# Antibody Fv against a MoaD/ThiS family protein from Candidatus Yanofskybacteria

Target, MoaD/ThiS family protein (possibly one domain of it): METEKPKDRNPSTKELEHTVTIGGKPEKVSLEPGARLSDLLKKFLKTHPGLNLAGHSILLNSRLINHHEGELKENPILVQPSTVTIAPRLSGG

Starting design, each chain numbered sequentially: VH: QVQLQESGPGLVKPSQTLSLTCTVSGGSSRSYLYPKSWIRQPPGKGLEWIGVIAFLGLTDYSPSLKSRVSISWDTSKNQFSLKLSSVTPADTAVYYCARNLRPSSVPSFDYWGQGTMVTVSS VL: QSALTQPPSVSGTPGQSVTISCAGANNDIGEDSYVSWYQQLPGTAPKLMIYKNSNRPSGIPDRFSGSKSGNTASLTISGLQAEDEADYYCASSPDIFTAVFGTGTKLTVL

The two are predicted to dock like this:
């Protein structure tokens, strides 16, 4: 006797799960494929509403992403699960 | 102190792109730190928030306008701009630029331009 | 999304207090949300009166006060004066950096 359960509907689009680390604490952030670094930062800031990134360095997969006078100099599309590290620029201690 | 001034054409034909520029002048604060918004007001009606550009070029837009709007910042000229595509007469309004009181994610529009009337008509 | 609901008009006489309400239809004003209030005199740009629910910017008289309880915010103007006759708008932030304005209230000073 063969009975097959109905297949569940597949999701139309799978989100990519990224990691944002600040102060050594990783946090998972999921976005739709095709999102840019700026979209990731915006979603991360939703849970950190007092955070201002002006005094921080931003690394995407261990590579520095420069910003100057409030502009990202590079805003890549995140085509794979990525790690973003946010570190104080003048951390000395 | 900090002053904002809108500039751009006062008349735009239907289906064209509305382009406005806001020039930020005065004061000693670093303007790029502060979220900056476009807000409009159709004649005789209320205020409608259009969108924002924040630090690092982070943008967000009113859901009803998102498909037609973009906001950009030009650090060299201390200006931010609005582009609204495919305009109709319903887009006729006074357009304001505004800046947050503080460099925070919570809008509190303390500085406003005088507003510029944009009429969409053939 | 949806504009915040305000009464279309309120009125008062000089020296009295008036209160203008602002309510979210879709939880746009939630427990952790902040509300700001703006005064708009005829033919002019809006002016910030209250931010973060109850804070007054420098130069705003203390007879303007704001409060928020649950899904409702209020602007109270005590010691009403003729120059307070204006349109008043609330705004909330449904998401970071974003805003939604209320429908507006015309205050008439009788």
């Amino acid at each position: 006797m063969e009975t097959e359960k109905p297949k569940d509907r597949n999701p139309s689009t799978k989100e990519l799960e990224h990691t944002v680390t600040i102060g050594g604490k990783p946090e998972k952030v999921s976005l739709e494929p095709g999102a840019r670094l700026s979209d990731l930062l915006k979603k991360f800031l939703k849970t950190h509403p007092g955070l201002n990134l002006a005094g921080h360095s931003i690394l995407l997969n261990s590579r520095l992403i420069n910003h100057h006078e409030g502009e990202l100099k590079e805003n890549p599309i995140l085509v794979q699960p990525s790690t973003v590290t946010i570190a104080p620029r003048l951390s000395g201690g | 102190q900090v002053q904002l001034q809108e500039s751009g054409p006062g008349l735009v034909k239907p289906s064209q792109t509305l382009s406005l520029t806001c020039t930020v002048s005065g004061g000693s604060s670093r303007s790029y730190l502060y979220p900056k918004s476009w807000i409009r007001q159709p004649p005789g009606k209320g205020l409608e928030w259009i969108g924002v550009i924040a630090f690092l070029g982070l943008t967000d837009y009113s859901p009803s306008l998102k498909s037609r709007v973009s906001i950009s910042w030009d650090t060299s000229k201390n200006q931010f701009s609005l582009k609204l595509s495919s305009v109709t007469p319903a887009d006729t309004a006074v357009y304001y630029c505004a800046r947050n009181l503080r460099p925070s994610s919570v809008p509190s529009f303390d500085y406003w331009g005088q507003g510029t009337m944009v009429t969409v008509s053939s | 999304q949806s504009a915040l609901t305000q009464p279309p008009s309120v009125s008062g006489t000089p020296g009295q207090s008036v209160t203008i309400s602002c309510a979210g239809a879709n939880n746009d004003i939630g427990e952790d949300s902040y509300v700001s209030w703006y005064q708009q005199l005829p033919g002019t740009a809006p002016k910030l009166m209250i931010y973060k629910n109850s804070n007054r910017p420098s130069g705003i008289p203390d007879r303007f006060s704001g409060s928020k309880s649950g899904n409702t915010a209020s602007l109270t103007i005590s010691g009403l004066q003729a120059e307070d006759e204006a349109d008043y708008y609330c705004a909330s932030s449904p998401d970071i950096f974003t805003a939604v304005f209320g429908t507006g209230t015309k205050l008439t000073v009788l």

The structures and the binding labels here are both computed; no measured affinities stand behind them.

## H:D60L/L:I96L

Following H:D60L/L:I96L, this binder is predicted to bind the target much less tightly than the incumbent, here the starting design. In the incumbent, H:D60 in CDR-H2 forms a salt bridge with the target's helix residue K42, while L:I96 in CDR-L3 packs against L45 and K46 on the same helix. With both swaps in place, neither new leucine has a confidently modelled position. Leucine carries no charge to pair with a lysine, which may explain part of the loss, but the two swaps came together and their shares can't be separated. The starting design stays the incumbent.

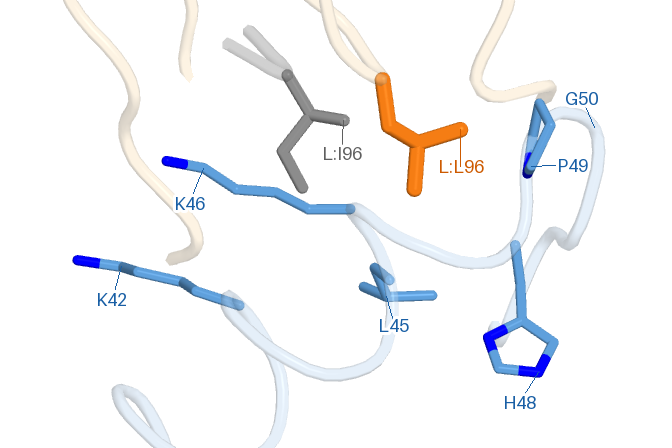
Close-up of L:I96L near the target's L45, K46 and P49, with the old side chain in gray, the new one in orange and target residues in blue. These views use one predicted model apiece and draw its polar contacts as dashes; the text goes by what most predictions agree on, which may be fewer bonds.

## H:Y32N/L:F97M

The H:Y32N/L:F97M variant should bind the target far less tightly than the incumbent, by prediction. H:Y32, in CDR-H1, packs on the target's loop residues E69 and G70; L:F97, in CDR-L3, packs on the target's L45. Both swaps remove an aromatic ring, and the model can't place either replacement with confidence. Losing ring surface at two contact points is a plausible cause, though the pair doesn't show which loss matters more. The incumbent is unchanged.

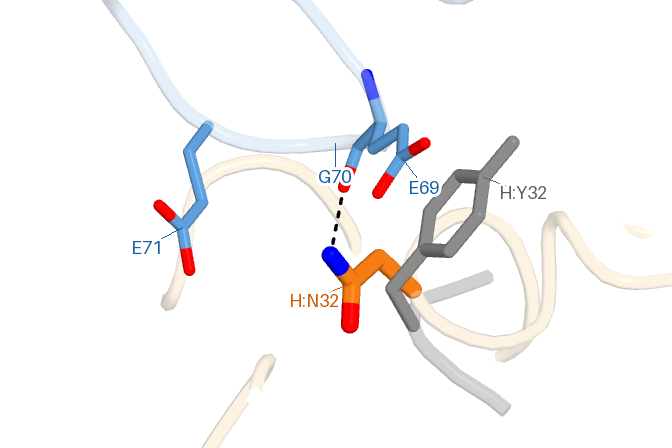
Close-up of H:Y32N, with the target's E69, G70 and E71.

## H:Y32T

H:Y32T, compared with the incumbent, is predicted to reduce affinity for the target sharply. This swap tests the CDR-H1 position alone. The tyrosine packs on the target's E69 and G70; the threonine's placement is too uncertain to read contacts from. Threonine keeps a hydroxyl but is much smaller and has no ring, so the likely inference is that the hydroxyl by itself can't stand in for tyrosine here. The incumbent carries on with H:Y32.

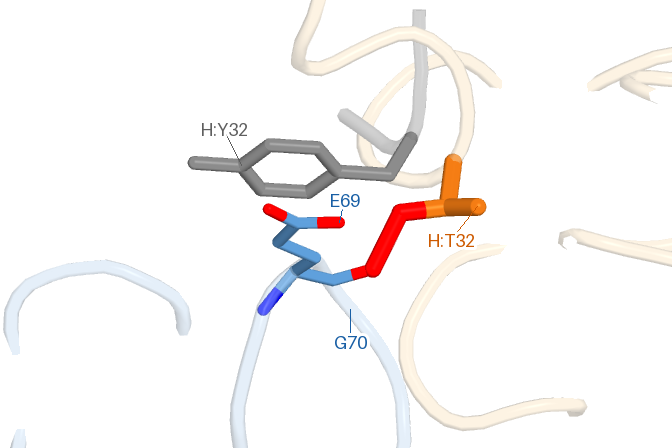
Close-up of H:Y32T, with the target's E69 and G70.

## H:S105W/L:I96Y

Applied to this binder, H:S105W/L:I96Y is predicted to be strongly detrimental to binding the target. In CDR-H3, the side chain of H:S105 hydrogen-bonds to the backbone of the target's P49. In CDR-L3, L:I96 packs on the target's L45 and K46. Both replacements are large aromatics, and neither gets a trustworthy pose. Added bulk at two contact positions may be hard to fit, but the combined swap can't say which one does the damage. The incumbent keeps serine and isoleucine.

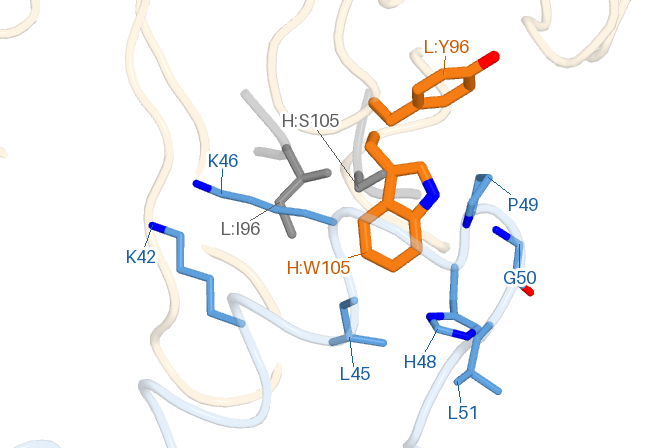
Close-up of H:S105W/L:I96Y, with the target's L45, K46, P49 and G50 among the residues drawn.

## H:G57R/H:D110G

Following H:G57R/H:D110G, this binder is predicted to bind the target far more tightly than the incumbent. H:G57, in CDR-H2, shares a backbone-to-backbone hydrogen bond with the target's G70. As arginine, the residue gives up that bond, and its side chain instead packs on the target's E71 and forms a salt bridge with it. H:D110, in CDR-H3, has no steady contact with the target before or after the swap.

Elsewhere, H:L56 now also packs on the target's G70, H:D60 forms a salt bridge with K46, and L:F97 reaches K42. The new pairing of opposite charges is a reasonable explanation, but H:D110G arrived with it, so the credit stays shared. This variant becomes the incumbent.

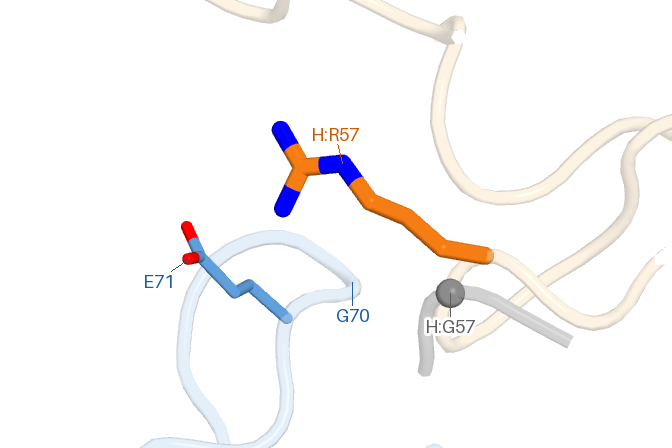
Close-up of H:G57R, with the target's G70 and E71.

## H:L56Q

The H:L56Q variant should bind the target far less tightly than the incumbent, according to the prediction. H:L56 sits in CDR-H2, where it packs on the target's H67, G70 and L72 and shares a backbone-to-backbone hydrogen bond with G70. The glutamine has no reliable modelled pose. It is similar in length to leucine but polar, so the likely cost is putting an amide where a greasy side chain had been packing. Leucine stays in the incumbent.

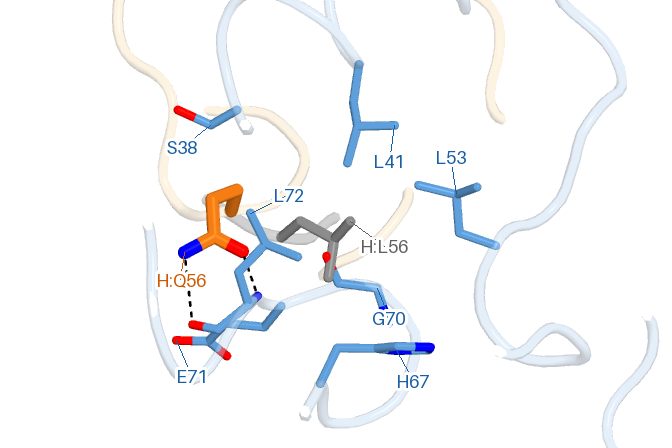
Close-up of H:L56Q, with the target's L53, H67, G70 and L72 among the residues drawn.

## H:P107L

H:P107L, compared with the incumbent, is predicted to enhance affinity for the target, by a clear margin. The residue lies in CDR-H3 and makes no steady target contact as either proline or leucine. The contacts that change are on the light chain, and they are losses: L:D95 gives up its salt bridge with the target's K46, though it still packs there, and L:I96 stops packing on K46 and P49. None of this explains a gain. Losing proline's backbone restriction could alter the loop, but that is only a possibility. The variant is carried forward as the incumbent.

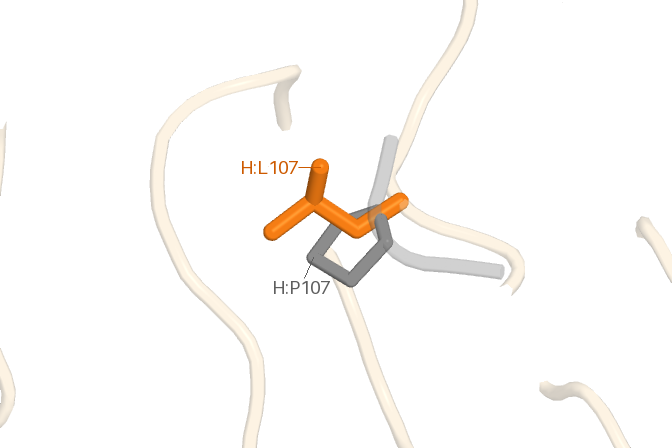
Close-up of H:P107L, which has no target residue close enough to draw.

## H:R57G/L:D95N

Applied to this binder, H:R57G/L:D95N is predicted to be strongly detrimental to binding the target. Returning position 57 to glycine restores the backbone hydrogen bond with the target's G70 but removes both the packing and the salt bridge with E71. On the light chain, L:D95 packs on the target's K46, whereas the asparagine only grazes it.

The neighbors move too. H:F55 leaves the target's A54, H67 and G70 for L45 and N52, and H:L56 picks up L53. Each swap removes a charge that sits near an opposite charge on the target, which fits the drop without dividing the blame. The incumbent keeps both charged residues.

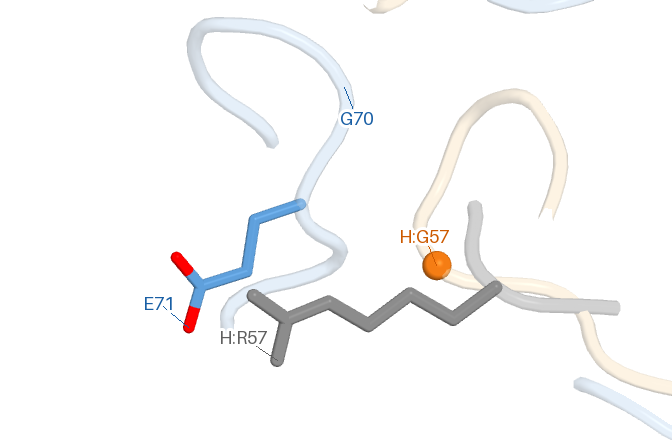
Close-up of H:R57G, with the target's G70 and E71.

## H:Y32M

Following H:Y32M, this binder is predicted to bind the target much less tightly than the incumbent. Unlike the tyrosine, which packs on the target's E69 and G70, the methionine packs on E69 only. Nearby, H:L56 also stops packing on G70. Methionine is sizeable and nonpolar but has no aromatic ring, so bulk alone does not seem to be enough at this CDR-H1 position. Tyrosine remains in the incumbent.

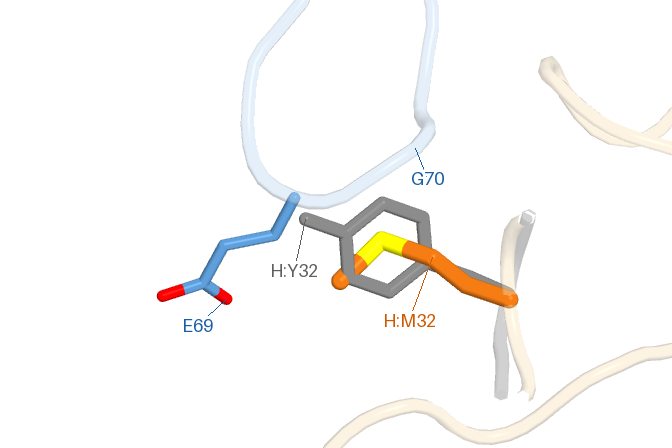
Close-up of H:Y32M, with the target's E69 and G70.

## H:L101K

The H:L101K variant should bind the target about as well as the incumbent, by prediction. Position 101 is in CDR-H3 and has no steady contact with the target, whether it holds leucine or lysine. With nothing touching the target, even a swap from a nonpolar to a positively charged side chain has little to act on. The incumbent is kept as it is.

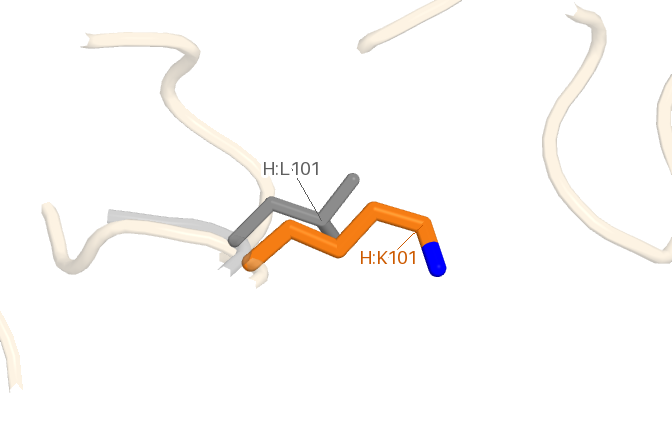
Close-up of H:L101K, which has no target residue close enough to draw.

## H:L33M

H:L33M, compared with the incumbent, is predicted to preserve affinity for the target. H:L33, in CDR-H1, makes only marginal contact with the target's A54; the methionine packs on it properly. Both side chains are nonpolar and of similar size, so a small effect is unsurprising, and the extra contact with one alanine brings no predicted gain. The incumbent retains leucine.

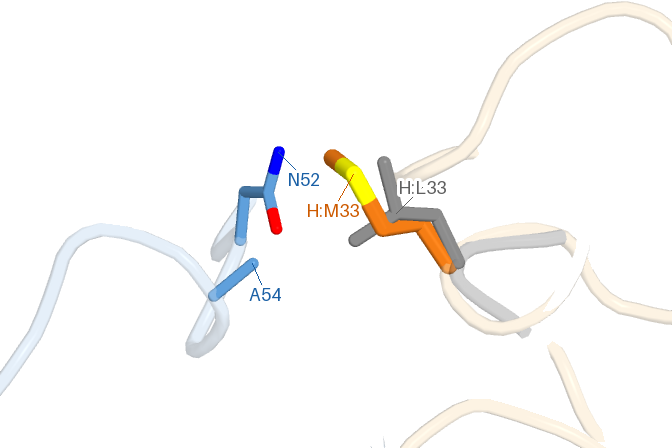
Close-up of H:L33M, with the target's N52 and A54.

## H:L56Y

Applied to this binder, H:L56Y is predicted to be strongly detrimental to binding the target. The leucine packs on the target's H67, G70 and L72 and shares a backbone hydrogen bond with G70. No dependable pose emerges for the tyrosine. It is larger than leucine and brings a hydroxyl, so poor fit is a likely reason: this CDR-H2 position does not appear to welcome an aromatic ring simply because it packs. The swap is dropped.

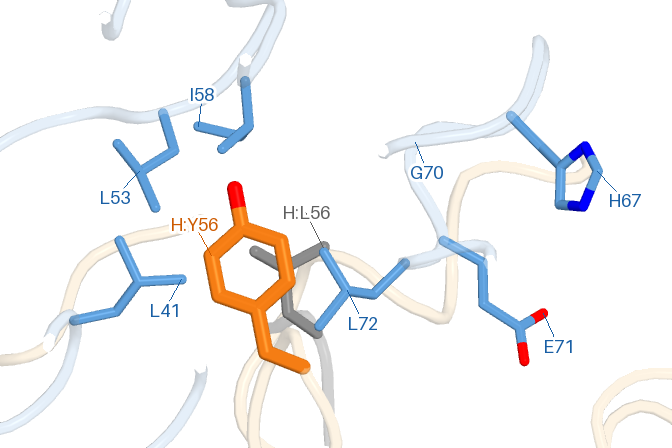
Close-up of H:L56Y, with the target's L53, H67, G70 and L72 among the residues drawn.

## L:D95E

Following L:D95E, this binder is predicted to bind the target far less tightly than the incumbent. The contacts alone would not suggest it. L:D95 packs on the target's K46, and the glutamate forms a salt bridge with that same lysine. L:I96 also gains packing on L45 and K46, and H:L56 gains L53. Against that, L:F97 stops packing on K46. Glutamate has the same charge as aspartate but a longer side chain, so length may matter in this part of CDR-L3. The incumbent keeps aspartate.

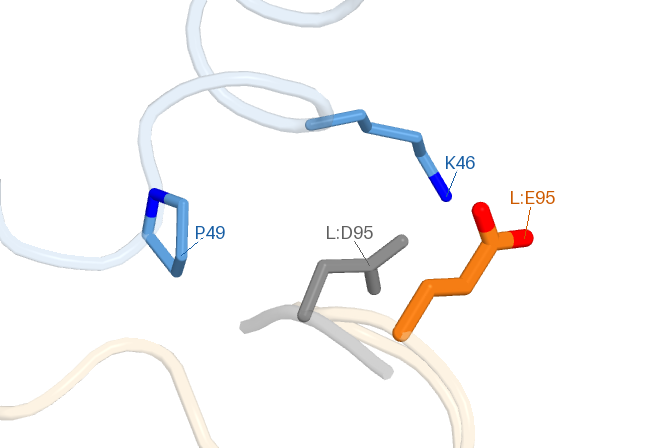
Close-up of L:D95E, with the target's K46 and P49.

## H:F55M

The H:F55M variant should bind the target less tightly than the incumbent, by prediction, though the drop is not among the severe ones. In CDR-H2, H:F55 packs on the target's L53, A54, H67 and G70. The methionine keeps L53 but trades the rest for L45 and N52. H:R57 gains a backbone hydrogen bond with G70, and L:I96 gains packing on P49. Methionine is nonpolar like phenylalanine but lacks its ring, which may be why it only partly substitutes. The incumbent stands.

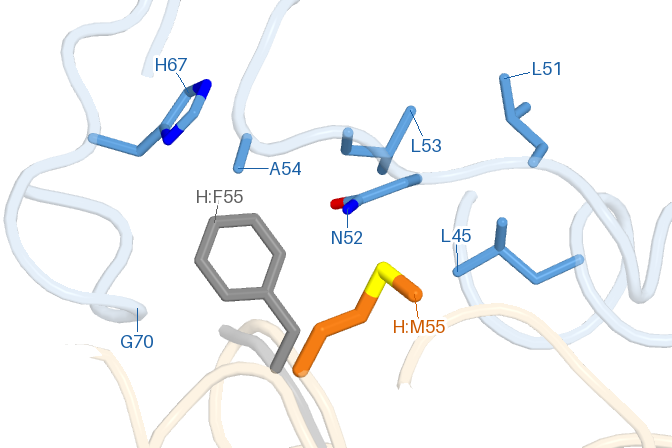
Close-up of H:F55M, with the target's L45, N52, L53, A54, H67 and G70 among the residues drawn.

## H:L56E

H:L56E, compared with the incumbent, is predicted to reduce affinity for the target severely. The leucine's packing on the target's H67, G70 and L72 gives way to a glutamate that the model can't position with confidence. A negative charge is a poor replacement for a nonpolar side chain in a packed spot, and that is the probable cause. Leucine holds its place in the incumbent.

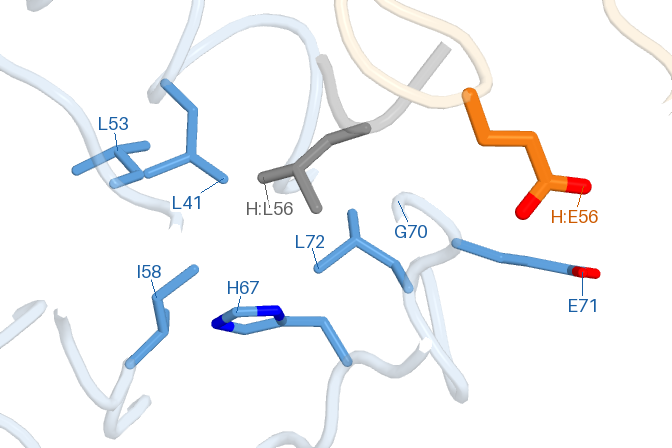
Close-up of H:L56E, with the variant laid onto the earlier design's pose beside the target's L53, H67, G70 and L72.

## L:F97Y

Applied to this binder, L:F97Y is predicted to be strongly detrimental to binding the target. L:F97 packs on the target's K42, L45 and K46; the tyrosine has no steady contact with the target at all. L:I96 takes up packing on L45, K46 and P49, while H:R57 loses its packing on E71. The two side chains differ only by a hydroxyl, so the added polarity or size is the likely problem. The incumbent keeps phenylalanine.

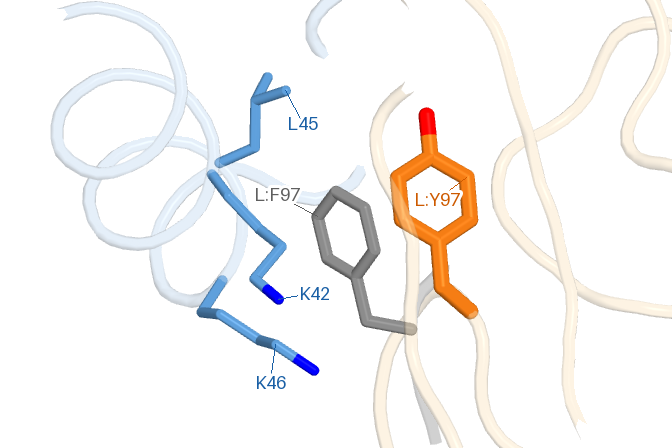
Close-up of L:F97Y, with the target's K42, L45 and K46.

## The final design

The best design overall is the incumbent that followed H:P107L. It differs from the start by H:G57R, H:D110G and H:P107L, and is predicted to bind far more tightly than the starting design.

Final design: VH: QVQLQESGPGLVKPSQTLSLTCTVSGGSSRSYLYPKSWIRQPPGKGLEWIGVIAFLRLTDYSPSLKSRVSISWDTSKNQFSLKLSSVTPADTAVYYCARNLRPSSVLSFGYWGQGTMVTVSS VL: QSALTQPPSVSGTPGQSVTISCAGANNDIGEDSYVSWYQQLPGTAPKLMIYKNSNRPSGIPDRFSGSKSGNTASLTISGLQAEDEADYYCASSPDIFTAVFGTGTKLTVL

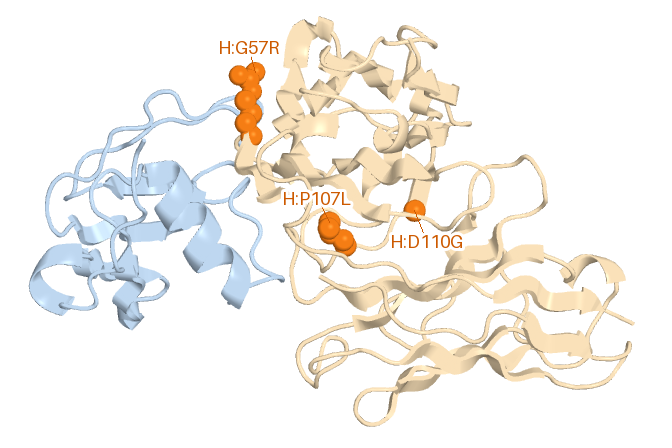
The whole final complex, with the target in pale blue, the binder in pale orange and the side chains that differ from the start as orange spheres.

## What this target wants from a binder

The predictions favor a heavy chain that packs closely on the target's 67–72 loop. H:Y32 should stay tyrosine: threonine and methionine each fail there alone, and asparagine fails alongside another swap. H:L56 calls for leucine, since polar, charged and aromatic replacements all do badly. H:F55 favors phenylalanine, with methionine a weaker substitute.

At H:57, arginine facing the target's E71 looks valuable, but with some doubt: it arrived with H:D110G, and its removal was tested only together with L:D95N. H:D60 plausibly needs its negative charge near K42 and K46, and H:S105 may need to stay small near P49, though each was tested only in a pair.

On the light chain, the target's K42, L45 and K46 favor phenylalanine at L:97, without tyrosine's hydroxyl. L:D95 favors aspartate; glutamate has the right charge and still does poorly. L:I96 was never changed alone, so its own preference remains open.

Away from the contacts there is more freedom. H:L101K and H:L33M change little, and H:P107L helps for reasons the contacts don't show. The main things to avoid are polar or charged side chains at H:56, loss of the aromatic ring at H:32 or H:55, and the assumption that a new contact or salt bridge means tighter predicted binding.